# Designing a minibinder against the PLC-beta PH domain-containing protein of *Caenorhabditis*

The surface this binder covers has two characters. Its middle is greasy and partly aromatic, built from strands and the loops beside them. Around it lie several positively charged arginines and lysines, with a few polar residues at one edge. A good partner must therefore offer both nonpolar side chains and well-placed polar or negative ones.

Target sequence: MASKKAIPSCLTDGELRFFKYEDGTNSMSRLDKLVRLQIDPKPYILYWRYKDKMVFKAKELSNEKNYLYLERIYDVRVGKPTDFELGPNEKSYERNFLTVVSGSSITNLKFTHFVYLGKEEKSLHAFSDALFNLVQRTKREEHGLLYHFKKKRVSLF

Starting binder, 78 residues: SPPVEATPAVLAGLSEESLAQILEQALDQVDRAEDEEFDDSEDNYLYVEDPDGNRYKLNGRQLKQLFQAYMAARAAAQ

A model of the two together, with the target as the first chain:
Amino acid sequence: MASKKAIPSCLTDGELRFFKYEDGTNSMSRLDKLVRLQIDPKPYILYWRYKDKMVFKAKELSNEKNYLYLERIYDVRVGKPTDFELGPNEKSYERNFLTVVSGSSITNLKFTHFVYLGKEEKSLHAFSDALFNLVQRTKREEHGLLYHFKKKRVSLF
Amino acid sequence: SPPVEATPAVLAGLSEESLAQILEQALDQVDRAEDEEFDDSEDNYLYVEDPDGNRYKLNGRQLKQLFQAYMAARAAAQ
């Protein structure tokens, strides 16, 4: 039986490569680890990992080090970040930025930045559009983990 | 002879084509690596080759510098 809606393969396959971008004042470069940005199969989260194994547990809700809840994403942006100034050496790749805006409320927003490594800007835009559409679908269908708990008790044991 | 370390000075002397080729090779090797030790350790090197057959080595910090050099060269060519 086909699922209700298929998740686009660009969100599940981890084909697009990024640098995680960190806000650091002590570094010559704010580019951090290479990551793959993916959606879990349910889907509930956007998560990132580099080549090694990373285990996400649904029980770890309060610290969003390597994942974001889809239901808490407000916006997905491609291009120059708006929440800080790029250094002179970073302007050449400002079009490669992906910014995920998330949070518990519009007064408590978190900006999570990644820098796309590929040559094809249209692949980045397609990823961004697919992610935003999935976020909108998640909210419209009340699919997120918190909605699930609210409407129907689910044991995580 | 041994591979040349991909310092910023070395990278600044490379063409956009050479930077693109060695960047792609480096990223492909990271994808095939079985553990995480490369991406943050100065002791772990990847080895790459430009179109002329020159060999380079780079660690995780130098991979970031390579990406930056490539993007700067690409922007300058436009």
């Amino acid at each position: 039986m086909a699922s209700k809606k298929a998740i686009p393969s660009c969100l599940t396959d981890g084909e697009l490569r990024f640098f995680k971008y960190e806000d650091g004042t002590n570094s010559m470069s704010r580019l951090d680890k290479l990551v793959r940005l993916q959606i879990d199969p349910k889907p509930y989260i956007l998560y990132w990992r580099y080549k090694d194994k990373m285990v996400f547990k649904a029980k770890e809700l309060s610290n969003e080090k390597n994942y974001l809840y889809l239901e808490r994403i407000y916006d997905v942006r491609v291009g120059k970040p708006t929440d800080f100034e790029l250094g002179p050496n970073e302007k050449s790749y400002e079009r490669n930025f992906l910014t995920v805006v998330s949070g518990s409320s519009i007064t408590n927003l978190k900006f999570t930045h990644f820098v796309y490594l590929g040559k094809e800007e249209k692949s980045l835009h397609a990823f961004s559009d697919a992610l935003f559409n999935l976020v909108q679908r998640t909210k419209r269908e009340e699919h997120g983990l918190l909605y699930h708990f609210k409407k129907k008790r689910v044991s995580l044991f | 002879s041994p591979p040349v370390e991909a310092t910023p000075a070395v990278l600044a002397g490379l063409s956009e084509e050479s930077l693109a080729q060695i960047l792609e090779q480096a990223l492909d090797q990271v994808d095939r690596a079985e553990d995480e030790e490369f991406d943050d350790s100065e002791d772990n090197y990847l080895y790459v080759e430009d179109p002329d057959g020159n060999r380079y080595k780079l660690n995780g910090r130098q991979l970031k510098q390579l990406f930056q050099a490539y993007m700067a060269a690409r922007a300058a060519a436009q």

Whenever this text speaks of an effect on binding, it means a computer's prediction, not a measurement; the structures are computed too.

In the starting model, two binder helices do most of the work. On helix 3, Phe67 packs against the target's Phe19, Leu31, Tyr93, Val115 and Leu117, while Lys64, Gln68, Met71 and Arg74 reach the residues around them. On helix 2, Glu24, Asp28 and Asp31 form salt bridges with the target's Arg17, and Asp31 also pairs with Arg36. All edits below are to the binder, and each trial is compared with the template, the best design so far.

## Trial 1: Asp31His + Asp40Phe

This trial edits helix 2 and a loop. The result is inferior by the score, so the template stays. Asp31 had paired with the target's Arg17 and Arg36; His31 turns to the target's Glu15 instead, and the pose shifts. Phe40 gains packing on Lys33 and Leu34. A likely reason for the loss is that histidine lacks the firm negative charge that suits two arginines, though the edits were not separated.

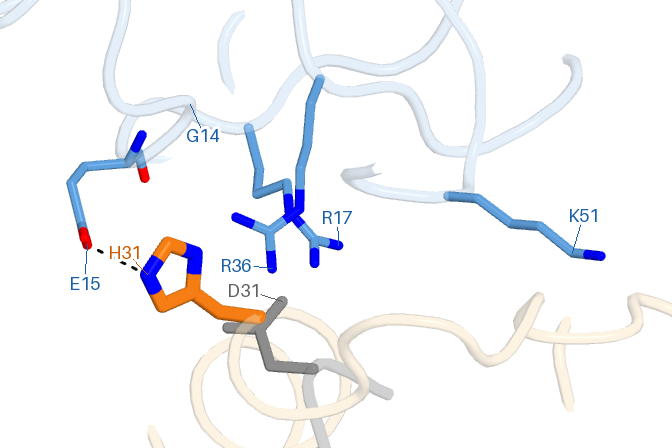
Asp31His beside the target's Glu15, Arg17, Arg36 and Lys51, with the old side chain gray, the new one orange and target residues blue. These views use one predicted model apiece and draw its polar contacts as dashes; only those that persist from model to model count as bonds in the text.

## Trial 2: Leu23Phe + Ala72Gln

One edit falls on helix 2, the other on helix 3. Together they are superior by the score, and both enter the template. Leu23 had no steady contact, whereas Phe23 packs on the target's Leu117. Residue 72 only grazes the target before and after. The larger aromatic ring at 23 probably matters more, but this trial alone cannot prove it.

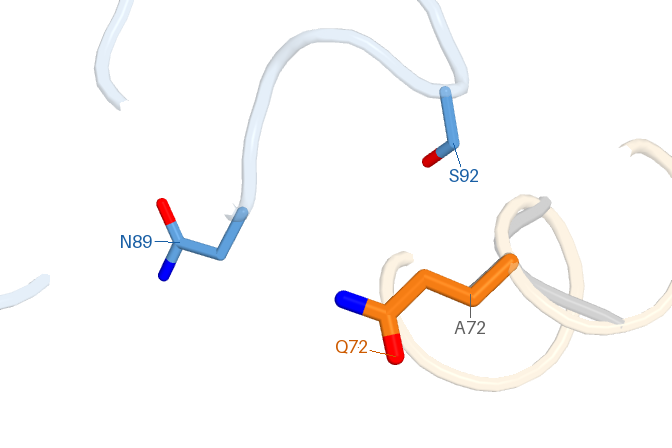
Ala72Gln near the target's Asn89 and Ser92.

## Trial 3: Phe23Ile + Glu36Ser + Glu37Gln + Gln68Ile

Two helix positions and two neighboring loop positions change. By the score the variant is inferior, and the template is kept. Ile23 loses the packing on Leu117, and Gln37 loses both a salt bridge with the target's Lys33 and packing on Tyr50. Ser36 and Ile68 each gain some packing. Removing a negative charge near a lysine may be part of the cost, but four edits share it.

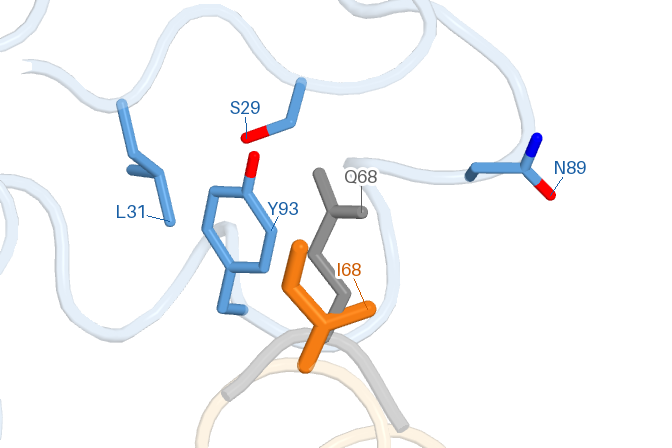
Gln68Ile near the target's Ser29, Leu31, Asn89 and Tyr93.

## Trial 4: Val30Glu + Asp52Arg

The first edit is on helix 2, the second in a loop. The pair is superior by the score and is carried forward. Val30 packed on the target's Leu34; Glu30 keeps that contact and adds a salt bridge with Lys51. Residue 52 touches nothing steadily in either form. The gain plausibly comes from the opposite charges at 30, although Arg52 was not tested apart.

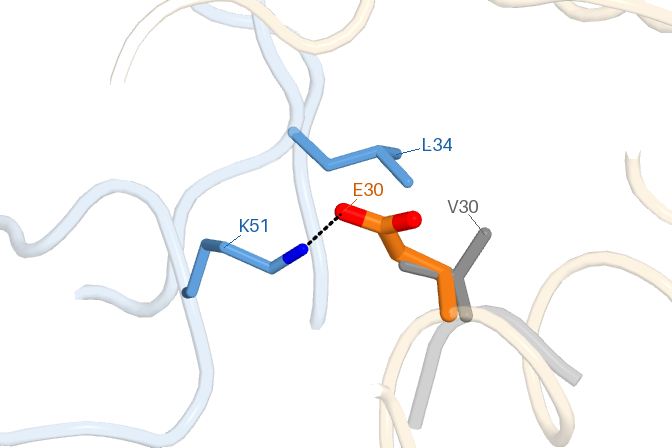
Val30Glu beside the target's Leu34 and Lys51.

## Trial 5: Val10Ser + Asp28Ala

Here the edits sit on helices 1 and 2. The score is level with the template, which does not change. Position 10 has no steady target contact. Asp28 gives up its salt bridge with Arg17 at no visible cost, perhaps because Asp31 still supplies negative charge there.

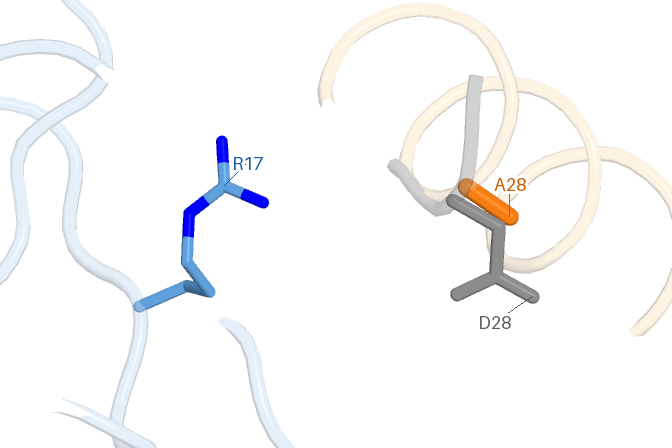
Asp28Ala beside the target's Arg17.

## Trial 6: Leu27His + Glu37Leu + Met71Tyr + Arg74Leu

Three helix positions and one loop position change. The variant is far inferior by the score, and none of it is kept. Leu27 had packed on the target's Arg17, Leu34 and Leu117, and Met71 on Ser92 and Tyr93; Glu37 and Arg74 made only light contact. The model gives the variant no trustworthy placement, so its new contacts cannot be read. Putting a polar histidine in a greasy spot may contribute.

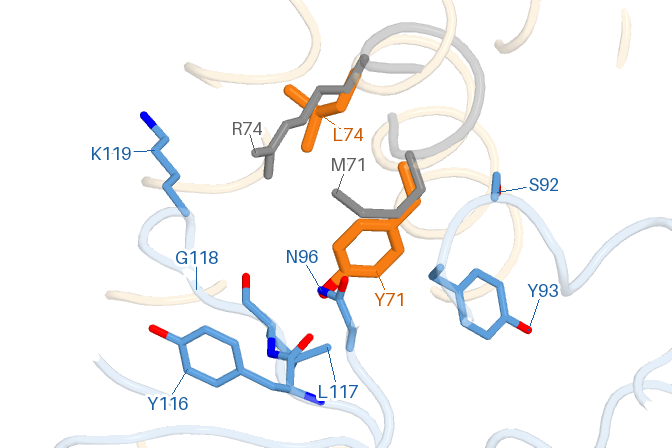
Met71Tyr and Arg74Leu, laid onto the earlier design's pose, near the target's Ser92, Tyr93, Gly118 and Lys119.

## Trial 7: Lys64Leu + Phe67Glu

Both edits are on helix 3. They leave the design far inferior by the score, and the template stands. Lys64 had packed on Phe19, Leu31 and Asp32 and bonded to the backbone of Leu31, next to Phe67 in its greasy pocket. Again the placement is too uncertain to read. A negative charge among nonpolar residues is a likely problem, but Lys64Leu may share the blame.

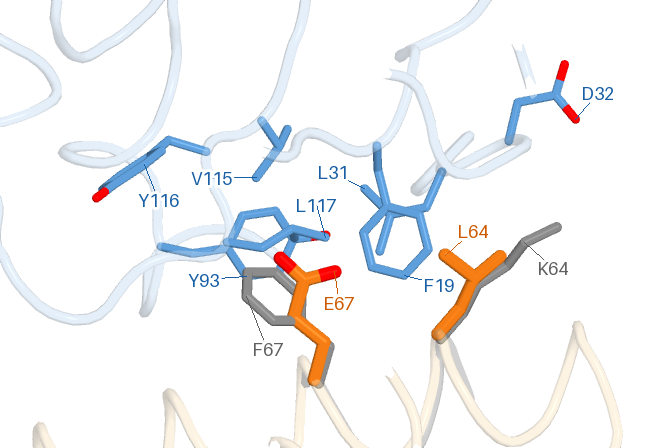
Lys64Leu and Phe67Glu, laid onto the earlier design's pose, near the target's Phe19, Leu31, Tyr93 and Leu117.

## Trial 8: Ser18Glu + Ala20Ser + Asp35Lys + Glu37Val

Two edits are on helix 2 and two in the loop after it. The set is superior by the score, and all four join the template. Ser20 gains a hydrogen bond to the target's Lys119, and Lys35 gains one to Lys51 through its backbone. Elsewhere, Glu36 now packs on Tyr50, while Gln68 loses its hydrogen bond to Tyr93. Residues 18 and 37 make no steady contact. The new polar contacts may help, but no single edit can be credited.

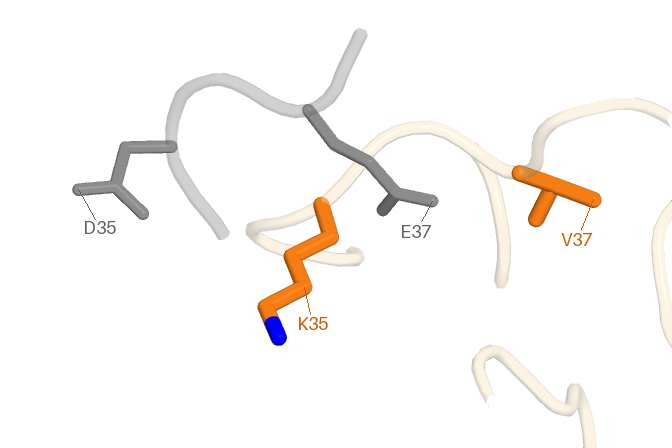
Asp35Lys and Glu37Val, with the old binder laid onto the new pose and no target residue close enough to draw.

## Trial 9: Gly13Lys + Leu14Met

These edits lie at the end of helix 1 and in the loop beyond. The score is essentially unchanged, so the template remains. Neither position touches the target before or after, which fits the flat result.

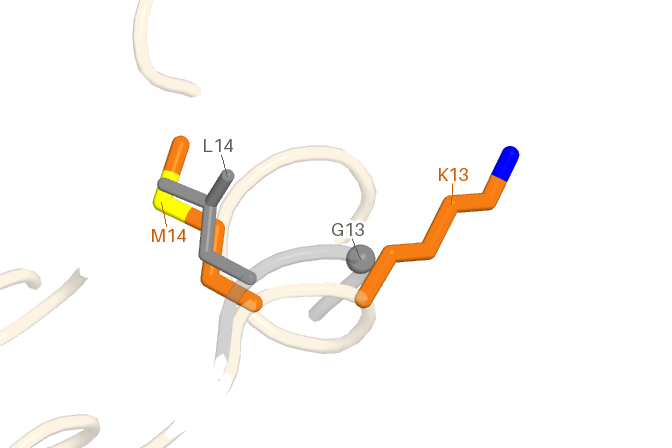
Gly13Lys and Leu14Met, with no target residue close enough to draw.

## Trial 10: Asp31Ala + Met71Leu

The edits fall on helices 2 and 3. By the score the pair is far inferior, and the template is retained. Ala31 keeps only light touches where Asp31 had salt bridges with Arg17 and Arg36. Leu71 still packs on Ser92 and Tyr93, as Met71 did. Losing the negative charge is the more visible change, though Met71Leu is not cleared.

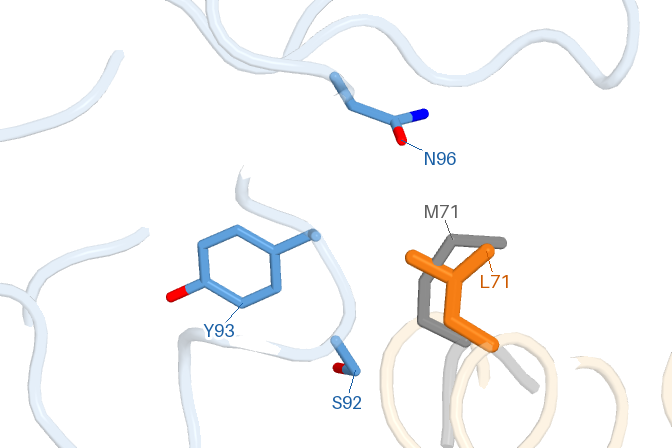
Met71Leu beside the target's Ser92, Tyr93 and Asn96.

## Trial 11: Tyr45Phe + Gln72Ala

A loop residue and a helix 3 residue are edited. The outcome is a tie by the score, with no change of template. Position 45 has no steady contact, and residue 72 goes from grazing Asn89 and Ser92 to grazing Ser92 alone. Gln72 therefore seems dispensable here, which makes Phe23 the likelier source of the gain in trial 2.

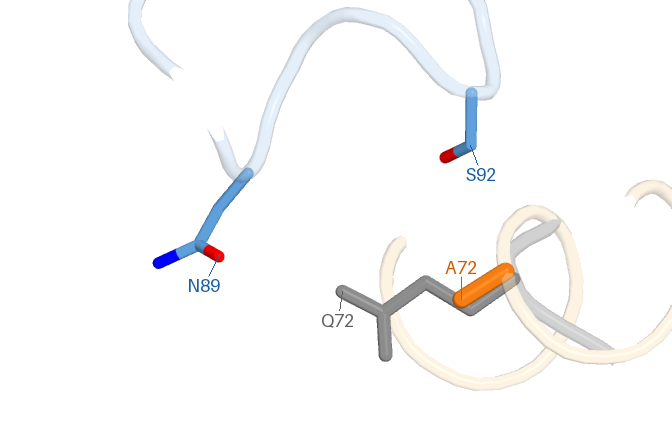
Gln72Ala near the target's Asn89 and Ser92.

## Trial 12: Glu24Asp + Gln72Thr

Helices 2 and 3 each take one edit. The variant scores about the same, and the template holds. Glu24 packed on Lys119; Asp24 forms a salt bridge with it. Thr72 gains a hydrogen bond to Ser92. Both acids at 24 carry the same charge, which may be why the swap is tolerated.

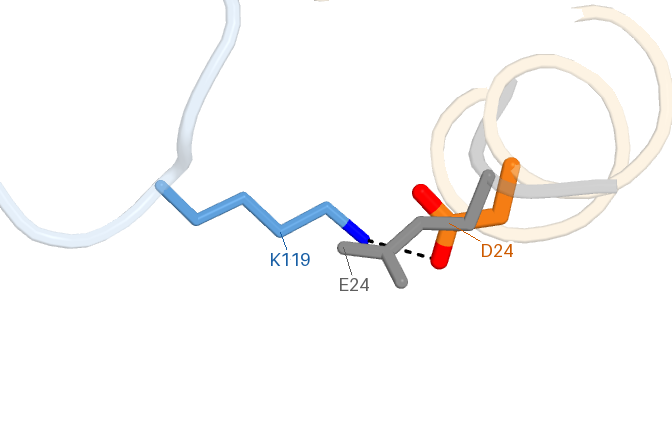
Glu24Asp beside the target's Lys119.

## Trial 13: Glu30Leu + Asp31Lys

Two adjacent helix 2 residues change. The score is again level, and the template is unchanged. Salt bridges with Arg17, Arg36 and Lys51 disappear, yet the pose shifts: Leu30 still packs on Leu34, Lys31 lies near the target's Glu15, and Phe23 packs on Gly118 and Lys119. The new greasy contacts may compensate for the lost charge pairs.

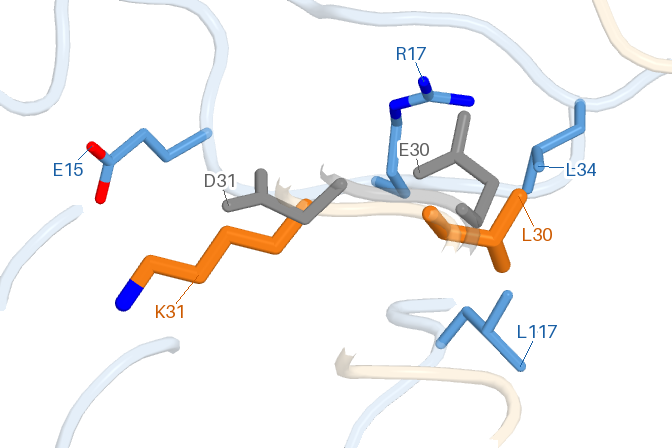
Glu30Leu and Asp31Lys, with the old binder laid onto the new pose, near the target's Glu15, Arg17, Leu34 and Leu117.

## Trial 14: Ser20Ala + Glu30Val + Arg61Asp + Gln72Ala

Two edits are on helix 2 and two on helix 3. This variant is far inferior by the score, and the template is kept. Ala20 loses the hydrogen bond to Lys119, and Val30 loses the salt bridges with Arg17 and Lys51 but keeps its packing on Leu34. Residue 61 touches nothing steadily. Less polar pairing may contribute, but trial 13 shows that losing Glu30 need not be costly, so the size of the drop is not explained.

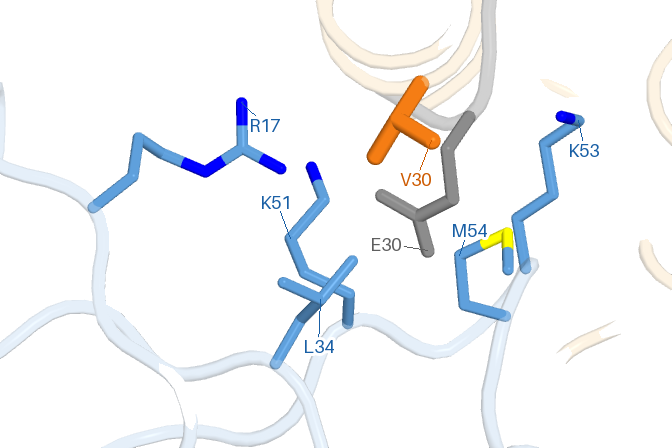
Glu30Val near the target's Arg17, Leu34 and Lys51.

## Trial 15: Asp31Glu + Ala33Glu + Lys64Leu + Gln68Val

The edits span helix 2, the next loop and helix 3. The score comes out far inferior, and the template stays. Glu31 keeps both salt bridges, and residue 33 keeps its backbone hydrogen bond to Lys51. Leu64 still packs on Phe19 and Leu31 but loses the hydrogen bond to the backbone of Leu31. That lost polar contact is a plausible cause, not an isolated one.

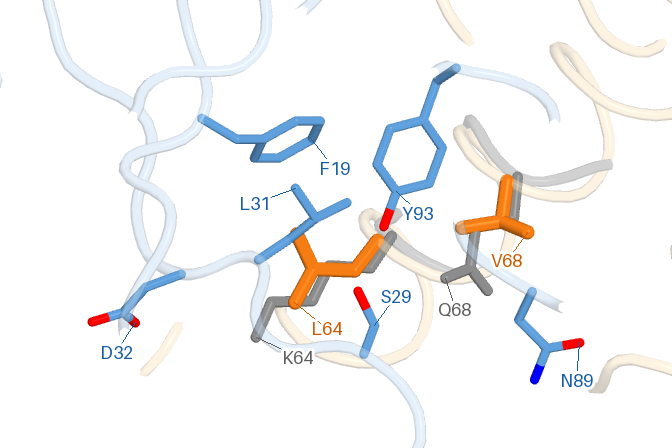
Lys64Leu and Gln68Val near the target's Phe19, Leu31, Asp32 and Tyr93.

## Trial 16: Lys35Pro + Leu63Glu

One edit is in the loop, one on helix 3. They make the design far inferior by the score, so the template is not replaced. Pro35 loses the backbone hydrogen bond to Lys51, and Glu63 loses a light touch on Leu34. Charge is probably a poor match for that greasy neighbor, but the contacts do not settle which edit costs more.

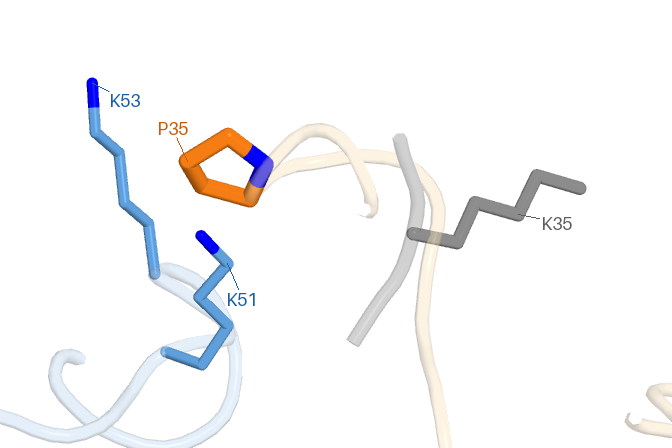
Lys35Pro, with the old binder laid onto the new pose, near the target's Lys51 and Lys53.

## Trial 17: Lys35Glu + Phe67His + Tyr70Glu + Arg74Tyr

One loop residue and three on helix 3 change. The variant is far inferior by the score, and nothing carries forward. Phe67 had packed on Phe19, Tyr93, Val115 and Leu117, and Arg74 had bonded to the backbone of Lys119. No reliable placement emerges for the variant. Histidine is aromatic but more polar than phenylalanine, which may suit this pocket poorly.

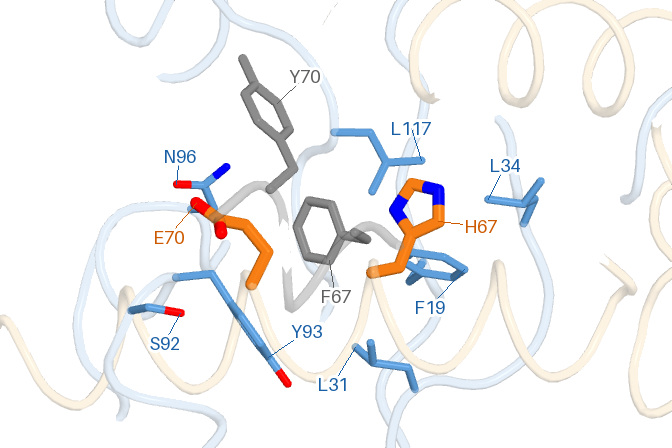
Phe67His and Tyr70Glu, laid onto the earlier design's pose, near the target's Phe19, Leu31, Tyr93 and Leu117.

## Trial 18: Leu63Arg + Met71Leu

Both edits are on helix 3. The pair is far inferior by the score, and the template survives. Arg63 loses the light touch on Leu34, and Leu71 packs on Tyr93 but no longer on Ser92. Leu27 also lets go of Leu117. A charge at 63 again looks unfavorable, though Met71Leu came with it.

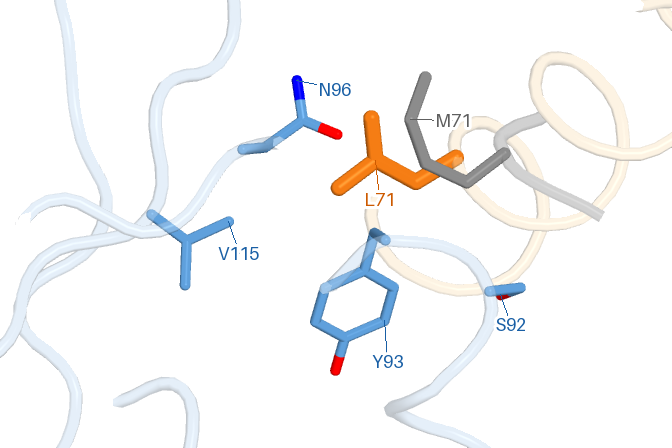
Met71Leu near the target's Ser92, Tyr93 and Val115.

## The best design

The template set in trial 8 is the overall best, far superior to the start by the score, and its interface is modelled with confidence. It carries Ser18Glu, Ala20Ser, Leu23Phe, Val30Glu, Asp35Lys, Glu37Val, Asp52Arg and Ala72Gln.

Final binder: SPPVEATPAVLAGLSEEELSQIFEQALDQEDRAEKEVFDDSEDNYLYVEDPRGNRYKLNGRQLKQLFQAYMQARAAAQ

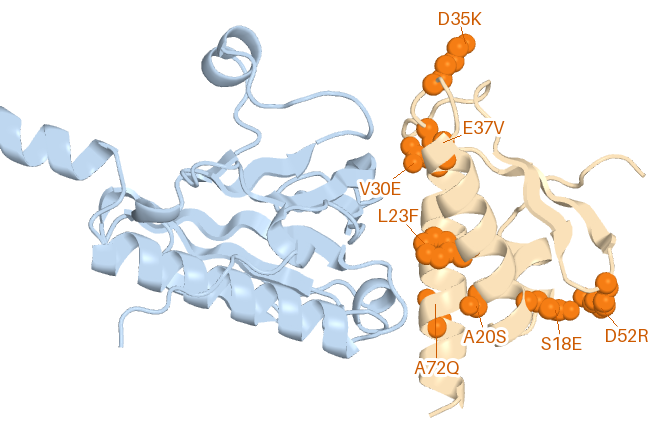
The whole final complex, target pale blue and binder pale orange, with side chains that differ from the start as orange spheres.

## What this target wants from a binder

The predictions favor a nonpolar core on helix 3. Phe67 fills the pocket formed by Phe19, Tyr93, Val115 and Leu117, and both polar replacements accompany large losses. Met71 belongs beside Ser92 and Tyr93; every trial that replaces it falls far behind, though never with that edit alone. On helix 2, Leu27 and Phe23 extend the greasy contact to Leu117.

Around that core, they favor polar side chains that match their neighbors. Lys64 and Arg74 each bond to the target's backbone, and all their replacements appear in far weaker designs. Negative charge at 30 and 31 suits Arg17, Arg36 and Lys51, yet trial 13 warns that a shifted pose can do without it. Asp28, Gln72 and the exact acid at 24 look flexible.

What the predictions advise against is charge at 63 or 67, and proline or glutamate at 35. Because nearly all these edits came in company, each is a lean worth testing singly, not a rule.